The target is saccharopine dehydrogenase [NAD(+), L-lysine-forming] from sordariomyceta.

Target sequence: MAPTVLHLRSETKHLEHRSALTPATTAELIKAGYIVNVERSPERIFDDEEFEKAGATLVPEHSWVDAPKEHIIVGLKELEEKDFPLKHVHVQFAHCYKHQAGWENVLARFPRGGGTLLDLEFLVDEHGRRVAAFGFHAGFAGAALALEVWAWQLNHSEPFPGVESYPNEDALIADVQKAVKEGVAKAGRLPRVIVIGARGRCGSGAVSALQKAGIPDENILDWDMAETAKGGPFKEITDSDIFVNCIYLTSKIPNFVNKESLQVPDRQLSVVCDVSADTTSPFTPVPIYTVATTFDKPTVPVDGLASGPPLSVISIDHLPSLLPREASEAFSHDLLPSLLTLNDWQNSPVWARAKKLFDEKVATLPESALQK

Starting minibinder sequence: MRPYSDLPRDERRDALDLLYDQAEELGDPLLMAAYKRYADRFENGDDDFDFDDYSFLAYDNDDGRLGVVVWRN

Predicted structure:
């Protein structure tokens, strides 16, 4: 039988340096008998040469459009907003299954072209758990960036400047350790950090970054359900220098912090990192900001506070892209057992579940979306 | 708020019904998968694997009715 061809496309989303395949997982796929075509990409954190050394064939950027229909198109994030029908099997995040703005147009492109979406967000094992996610690195990057912002605000009056993706964790942690030293020199003490969701994937990443940055365990308040059971708002948040939120909620509960609770005269809090930021959700436990931030403008101020330090919010919804190499390596490694079954994806349980979900969501499309 | 596992059995059944309704209303396949895991535990009495991505909580509304929330990280 002819080998299965995987086509790794370049990402078109602005500043997306992550990849669903890495040189390491590409090597494993080739060892298993796959052909892997890799689009050249100046934005991807892995050099094109690393993929070629792993045994991939380099192809022109954007060549997936013209690839034979039997090739499986592997990407990470959404395709460009275009109208042409999609004829391939696509493996990617598409953000079209939860009634996001424009979801009908995104989803309908697949059935109009006879294509299939195998959405990575909803790729689950036999227990209904996601096979791969970015949660650890979201928390890691969020806490690391929060420390840099904390130190910046002690030493500067202007907003924290933009930040670029780091080549690796060592480079990020070196910068964070330098920032922490400068912050301690100004403040006369190490920061206190409260992490809510501390024992989950995101929170464990946040705690790891704090520890690697030299924050002692006694300065890290690891909170989860037991600590939050009494209901917010929590004085422990305003008593800390930094609050990292790793909790996304499916219904309203008492806020962890809000504009009213921030008015206490002895507030120490100067940075909130909402790792779970989703400005479309009505359920945020941290309703102190209304916009998402980006790596080129990482913070938004909380205005109208009568006393205490300036308060900044980090609400970047793509934090793992700060460490694109390590985030990609962990994600792709976790995805690899599933990727190895793509040659028989219609019979593979993990991909069959993804296909079933795709069919169910397509069935909810209005006829007008399909008629194009 | 109380973890689902701390609820009396009759309240756990009520909480599961609310979780199903919430998953259906939100159209969230991952939340529906979480419902199915909790429902299976309720029927079988076994916890052979802990959920590290989701925690299921119950609370009392102002009017005394049970509410539920899933804590995702």
């Amino acid at each position: 039988m002819a080998p299965t061809v995987l086509h790794l496309r370049s990402e078109t989303k602005h500043l997306e340096h992550r990849s669903a395949l890495t040189p390491a997982t590409t090597a494993e796929l080739i060892k298993a008998g796959y052909i892997v075509n890799v689009e050249r990409s100046p934005e991807r954190i892995f050099d094109d040469e690393e993929f070629e050394k792993a045994g991939a064939t380099l192809v022109p950027e954007h060549s997936w459009v013209d690839a034979p229909k039997e090739h499986i198109i592997v990407g990470l994030k959404e395709l460009e907003e275009k109208d042409f029908p999609l004829k391939h099997v696509h493996v990617q995040f598409a953000h079209c299954y939860k009634h996001q703005a424009g979801w009908e147009n995104v989803l309908a492109r697949f059935p109009r072209g006879g294509g299939t979406l195998l959405d990575l967000e909803f790729l689950v094992d036999e227990h209904g758990r996601r096979v791969a996610a970015f949660g650890f690195h979201a928390g890691f990057a969020g806490a690391a960036l929060a420390l840099e912002v904390w130190a910046w605000q002690l030493n500067h009056s202007e907003p924290f400047p933009g930040v670029e993706s780091y080549p690796n964790e060592d480079a990020l942690i070196a910068d964070v350790q330098k920032a922490v030293k400068e912050g301690v020199a100004k403040a006369g003490r190490l920061p206190r950090v409260i992490v809510i969701g501390a024992r989950g994937r995101c929170g464990s990443g946040a705690v790891s970054a704090l520890q690697k940055a030299g924050i002692p365990d006694e300065n890290i308040l690891d909170w989860d359900m037991a600590e939050t059971a009494k209901g917010g708002p929590f004085k422990e948040i305003t008593d800390s220098d930094i609050f990292v939120n790793c909790i996304y909620l499916t219904s309203k509960i008492p806020n962890f912090v809000n504009k009213e609770s921030l008015q206490v005269p002895d507030r120490q809090l100067s940075v909130v990192c909402d790792v779970s930021a989703d400005t479309t959700s009505p359920f945020t436990p941290v309703p102190i900001y209304t916009v998402a931030t980006t790596f080129d403008k990482p913070t938004v101020p909380v205005d109208g506070l009568a006393s205490g330090p300036p308060l900044s919010v980090i609400s970047i919804d793509h934090l793992p892209s700060l460490l694109p190499r390590e985030a990609s390596e962990a994600f792709s490694h976790d995805l690899l057992p599933s990727l190895l079954t793509l040659n028989d994806w219609q019979n593979s349980p993990v991909w069959a579940r993804a296909k079933k979900l795709f069919d169910e969501k397509v069935a909810t499309l209005p006829e007008s979306a399909l008629q194009k | 708020m109380r973890p689902y596992s701390d609820l009396p059995r009759d309240e756990r059944r009520d909480a599961l019904d609310l979780l199903y309704d919430q998953a259906e209303e939100l159209g969230d396949p991952l939340l529906m998968a979480a419902y199915k895991r909790y429902a299976d535990r309720f029927e079988n009495g076994d916890d052979d694997f802990d959920f590290d991505d989701y925690s299921f909580l119950a609370y009392d509304n102002d009017d005394g009715r049970l509410g539920v929330v899933v804590w995702r990280n």

All structures and binding outcomes here are predictions from modeled interfaces, not measurements.

With p.Met1Leu, p.Val68Ser and p.Val69His in place, predicted binding is far weaker than for the starting design, which remains the template. In the template, binder Met1 and Val69 both rest against target Ile253, and Val69 also meets target Leu249 and Ser251. Two polar side chains in the binder's second strand may suit this largely nonpolar patch poorly, but the variant has no reliable pose to confirm it.

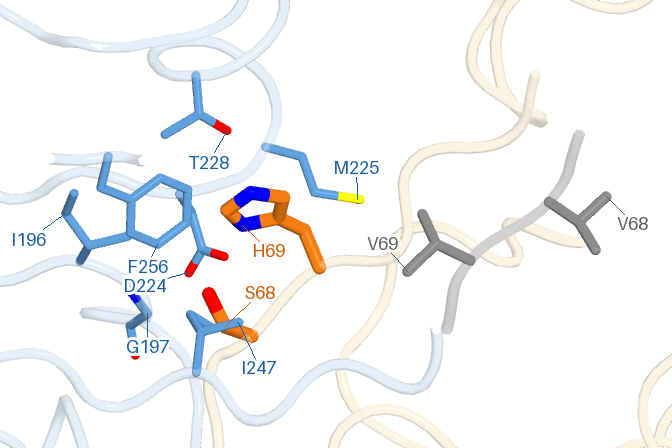
Substitutions p.Val69His and p.Val68Ser are overlaid on the template's pose near target Met225, Thr228, Ile247 and Phe256, with old side chains gray, new ones orange and target residues blue. The close-ups each come from a single predicted structure, whose polar contacts are dashed; the text counts only contacts that most of the models share.

Once p.Leu26Val, p.Phe49Ala and p.Val68Gly are introduced, the binder is predicted to bind much more loosely, and the template stays. Binder Leu26 only grazes the target, Phe49 has no lasting contact, and Val68 hydrogen-bonds to target Ser251 through its backbone. No dependable pose emerges. Since all three side chains shrink, the cost may lie in the binder's own packing.

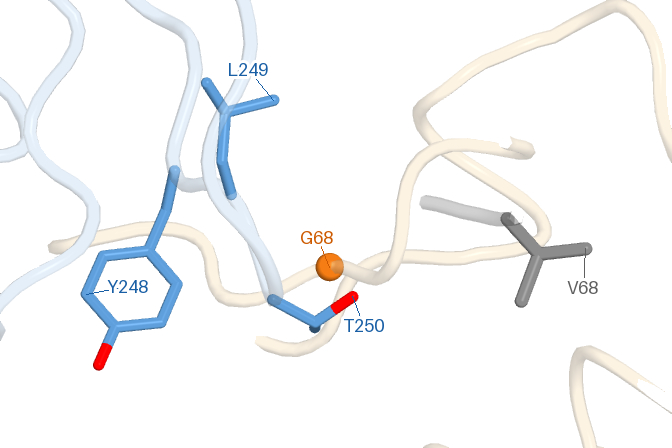
Substitution p.Val68Gly is overlaid on the template's pose beside target Tyr248, Leu249 and Thr250.

The variant with p.Val69Ala and p.Asn73Arg is predicted to bind more tightly and becomes the template. Binder Asn73 lay against target Gly200, Cys246 and Ile247 and hydrogen-bonded to the backbone of target Arg201. Arg73 keeps the Gly200 contact and forms a salt bridge with target Asp224, although it also approaches the like-charged target Arg199. Binder Ala69 gives up most of the valine's packing. The salt bridge is the likelier source of the gain, but neither substitution is tested alone.

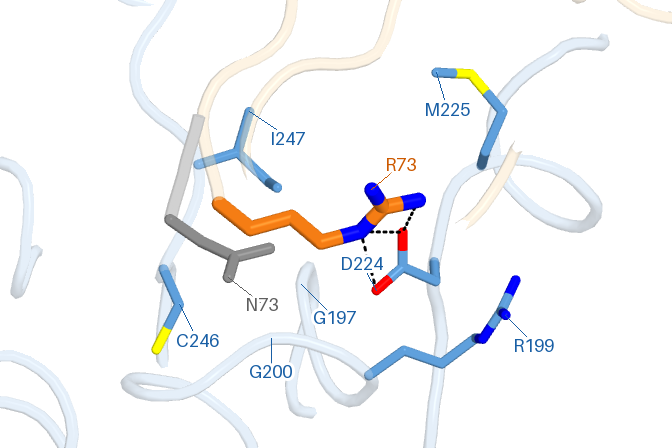
Substitution p.Asn73Arg is shown among target Arg199, Gly200, Asp224, Cys246 and Ile247.

Swapped into the template, p.Gly27Glu and p.Pro29Leu severely impair predicted binding and are discarded. Binder Pro29 sits at the start of the second helix, against target Phe122 and Leu357, while binder Gly27 lies in the preceding loop. The variant cannot be placed with confidence. Glycine permits tight turns and proline favors the beginning of a helix, so replacing both may distort this corner.

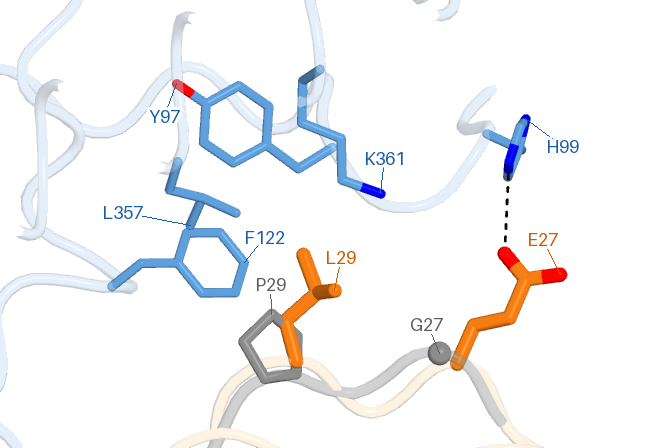
Substitutions p.Pro29Leu and p.Gly27Glu are shown near target Tyr97, Phe122, Leu357 and Lys361.

The model indicates that p.Val70Arg and p.Arg72Lys greatly weaken the interface, so neither is kept. In the template, binder Val70 and Arg72 pair backbone to backbone with target Thr250 and Tyr248, respectively, and lean on those same residues. A long, charged arginine at position 70 might disrupt this pairing, though the variant's pose is too uncertain to tell.

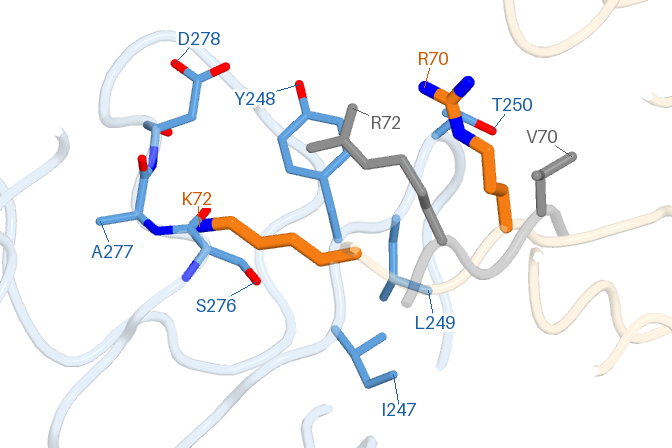
Substitutions p.Arg72Lys and p.Val70Arg are overlaid on the template's pose along target Ile247, Tyr248, Leu249 and Thr250.

Together, p.Met1Glu and p.Phe51Trp make predicted binding much weaker, and the template is unchanged. Binder Glu1 still touches target Pro254, but it loses methionine's contact with target Ile253 and trades a backbone bond to target Ala229 for a bond to the backbone of target Gly231. Binder Trp51 loses the hold that phenylalanine had on target Arg199 and Gly200. Either loss of packing could account for the result.

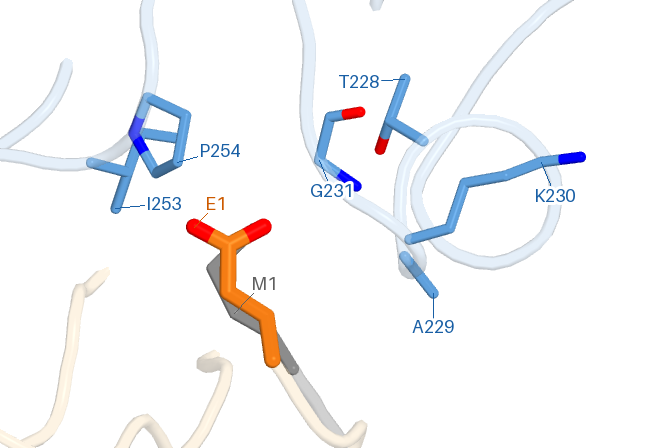
Substitution p.Met1Glu is shown near target Ala229, Gly231, Ile253 and Pro254.

With p.Arg37Gln and p.Trp71Asn in place, predicted binding falls far below that of the template, which is retained. Binder Arg37 hydrogen-bonds to the backbone of target His127 and Gly128. Binder Trp71 fills a largely hydrophobic pocket formed by target Ile196, Asp224, Met225, Thr228, Ile247 and Phe256. No trustworthy pose is found, but a small, polar asparagine would probably leave much of that pocket empty.

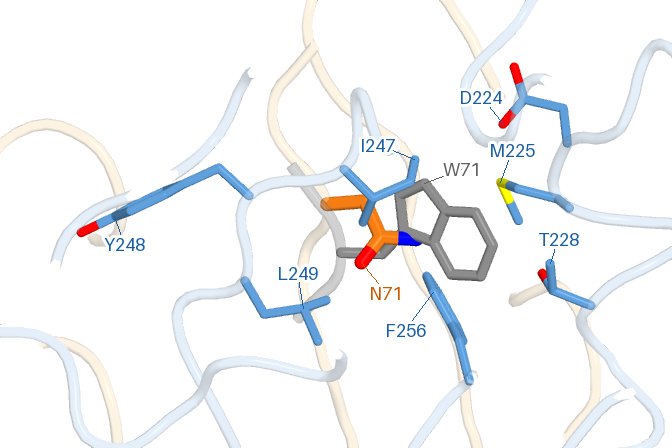
Substitution p.Trp71Asn is shown among target Asp224, Met225, Thr228, Ile247 and Phe256.

Once p.Leu30Tyr, p.Leu57Met and p.Trp71Tyr are introduced, the modeled binder holds the target far more loosely, and the variant is dropped. In the template, binder Leu30 nestles against target Phe122 and Arg130, Leu57 touches target Met225, and Trp71 occupies the pocket. With several contact points altered and no settled pose, the loss cannot be assigned to one substitution.

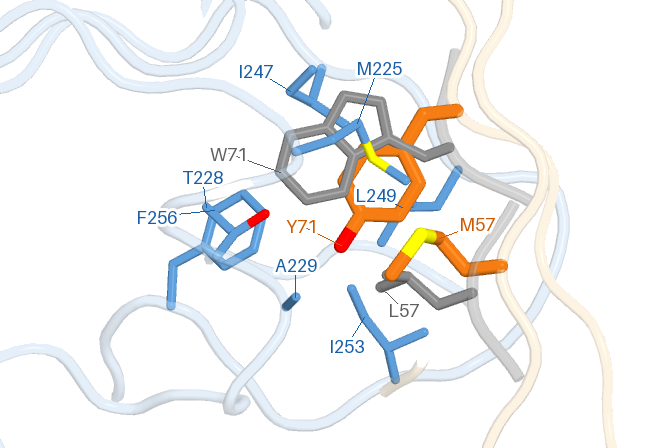
Substitutions p.Trp71Tyr and p.Leu57Met are shown near target Met225, Thr228, Ala229, Ile247 and Phe256.

The variant with p.Arg37Glu and p.Leu57Val is predicted to bind about as well as the template and does not replace it. Binder Glu37 gives up arginine's bonds to the target backbone, but it hydrogen-bonds to target His127 and removes a positive charge from beside target Arg129. Binder Val57 still reaches target Met225. The gains and losses appear to balance.

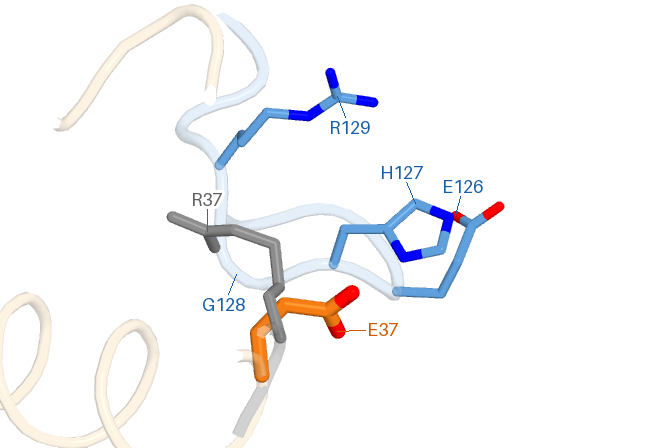
Substitution p.Arg37Glu is shown beside target Glu126, His127, Gly128 and Arg129.

Swapped into the template, p.Arg41Glu, p.Val70Ser and p.Arg72Ile scarcely alter predicted binding and are not carried forward. Binder position 41 no longer places a like charge near target Arg129, but its glutamate finds no steady partner. Binder Ser70 replaces the backbone pairing with another hydrogen bond to target Thr250. Binder Ile72 keeps both the backbone bond and the packing with target Tyr248, suggesting that arginine is dispensable there.

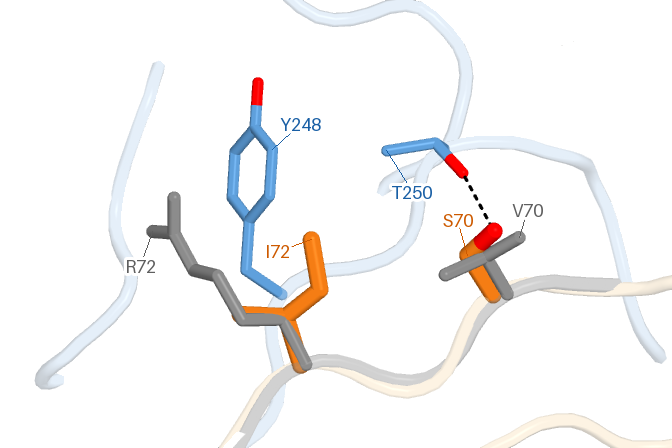
Substitutions p.Val70Ser and p.Arg72Ile are shown against target Tyr248 and Thr250.

The model indicates that p.Leu30Tyr, p.Ala33Val and p.Phe51Glu sharply weaken the interface, so the template stands. Binder Ala33 lies against target Gly128, one helical turn from Leu30, and enlarging both may push the helix off the target. Glutamate also removes the binder ring that meets target Arg199 and Gly200. Without a credible pose, these explanations remain tentative.

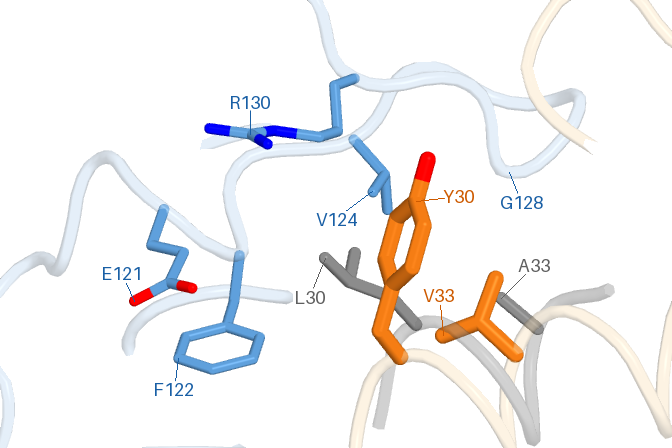
Substitutions p.Leu30Tyr and p.Ala33Val are shown near target Phe122, Val124, Gly128 and Arg130.

Together, p.Pro3Leu and p.Trp71Tyr make predicted binding stronger, and this variant becomes the template. Binder Leu3 extends proline's contact with target Met225 to target Ala226. Binder Tyr71 loses target Ile196 and Asp224 but gains target Leu249 and Ile253, along with a hydrogen bond to target Thr228. Tyrosine thus offers a ring for the pocket's nonpolar walls and a hydroxyl for its threonine. The credit cannot be divided, but the earlier loss with Tyr71 probably involved its companion substitutions at positions 30 and 57.

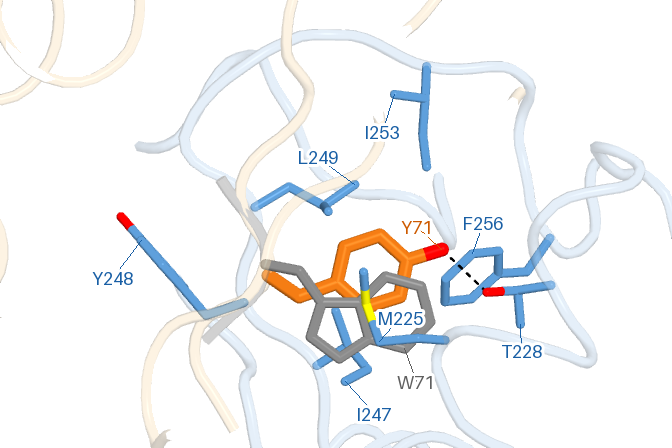
Substitution p.Trp71Tyr is shown among target Met225, Thr228, Ile247, Leu249, Ile253 and Phe256.

With p.Leu30Phe, p.Ala33Gly and p.Arg72Glu in place, predicted binding is far weaker, and the template is kept. Binder Phe30 spreads onto target Leu123, Val124 and Arg129, and binder Glu72 forms salt bridges with target Arg130 and Arg201. However, binder Gly33 hardly reaches target Gly128, and binder Asp28 loses its salt bridge to target Lys98. Added contacts need not mean a better fit: the ring may shift the helix, and glycine may destabilize it.

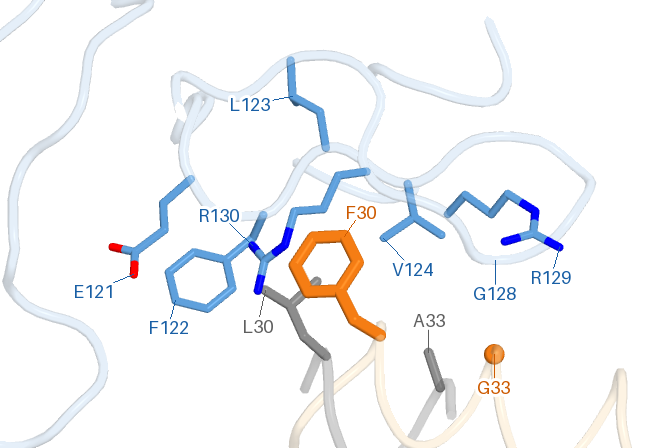
Substitutions p.Leu30Phe and p.Ala33Gly are shown near target Phe122, Leu123, Val124, Gly128, Arg129 and Arg130.

Once p.Ser55Gly, p.Asn61Asp and p.Arg72Glu are introduced, the binder is predicted to bind more tightly, and all three enter the template. Binder Glu72 keeps the backbone bond to target Tyr248 and removes a positive charge from near target Lys98, though it forms no salt bridge here. Binder Gly55 largely withdraws from target Met225, which binder Phe51 now touches, and Asp61 makes no steady contact. Reduced repulsion may help, but binder residues 68 and 70 lose backbone bonds, so the contacts explain the gain only in part.

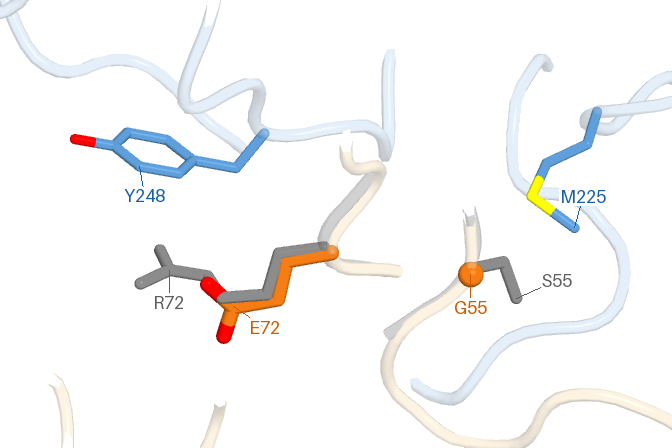
Substitutions p.Arg72Glu and p.Ser55Gly are shown with target Tyr248 and Met225.

The variant with p.Leu19Ala and p.Leu30Phe is predicted to bind far more loosely and is set aside. Binder Phe30 adds target Val124 to leucine's contacts, but neighboring Pro29 loses target Leu357, and binder Gln22 loses its hydrogen bond to target Thr250. Position 19 has no steady target contact with either side chain. Suspicion falls on the bulky ring, although alanine could also loosen the binder's fold.

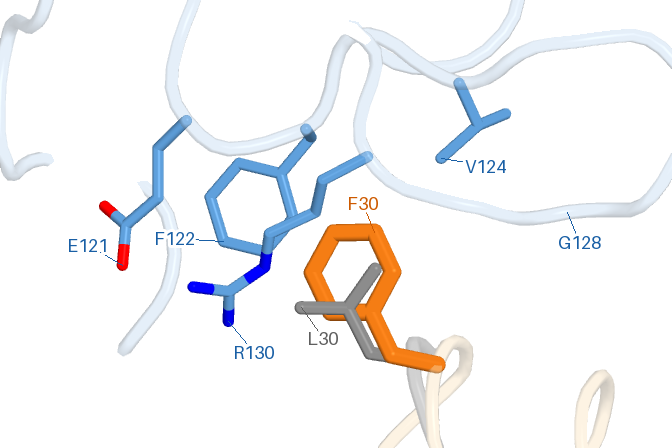
Substitution p.Leu30Phe is shown beside target Phe122, Val124 and Arg130.

Swapped into the template, p.Leu30Phe, p.Gly45Asp and p.Phe51Thr greatly impair predicted binding and are rejected. Binder Phe30 adds a contact with target Glu121, Thr51 loses phenylalanine's contact with target Met225, and Asp45 has no stable partner. Binder Gln22 and Leu26 also lose their hold on target Thr250. Every variant with an aromatic residue at position 30 fares much worse in the predictions, which suggests a size limit, although that substitution never occurs alone.

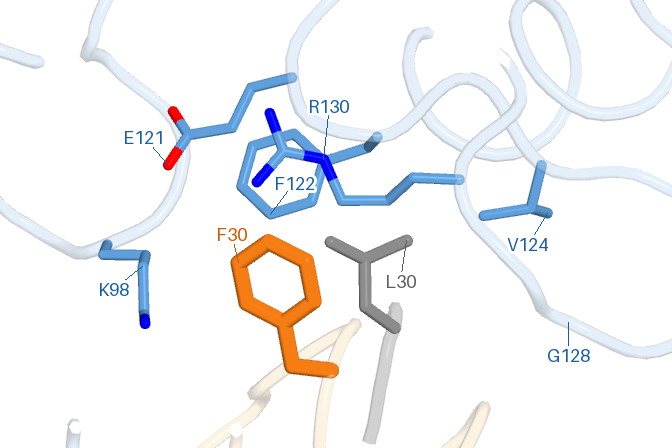
Substitution p.Leu30Phe is shown near target Lys98, Glu121, Phe122 and Arg130.

The best design is the last template, which carries p.Pro3Leu, p.Ser55Gly, p.Asn61Asp, p.Val69Ala, p.Trp71Tyr, p.Arg72Glu and p.Asn73Arg. Its interface is modeled with confidence, and its predicted binding is far stronger than that of the starting design.

Final sequence: MRLYSDLPRDERRDALDLLYDQAEELGDPLLMAAYKRYADRFENGDDDFDFDDYGFLAYDDDDGRLGVAVYER

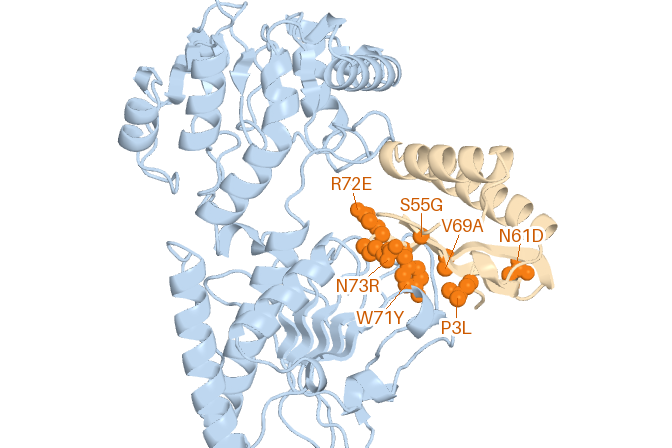
The final complex is shown with the target pale blue, the binder pale orange and side chains that differ from the start as orange spheres.

Against this target, the predictions favor an aromatic residue at binder position 71, in the pocket of target Met225, Ile247, Leu249 and Ile253, where tyrosine can also hydrogen-bond to target Thr228. They favor arginine at binder position 73, facing target Asp224, and a backbone bond from position 72 to target Tyr248, which is compatible with several side chains. The best designs keep nonpolar binder residues at positions 1, 3, 51 and 57, around target Met225, Ala226 and Ala229. They also keep binder Asp28, Asp52 and Asp53, which in the final model pair with target Lys98, Arg129 and Arg201, respectively.

On the binder's second helix, the predictions favor a compact face of Pro29, Leu30 and Ala33 against target Phe122, Gly128 and Arg130, while positions 37 and 41 appear to tolerate charge reversal. The changes to avoid, each inferred from combined substitutions, are an aromatic ring at binder position 30, a small polar residue at 71, arginine at 70, and the loss of Met1, Phe51, Val68 or the Gly27 and Pro29 corner.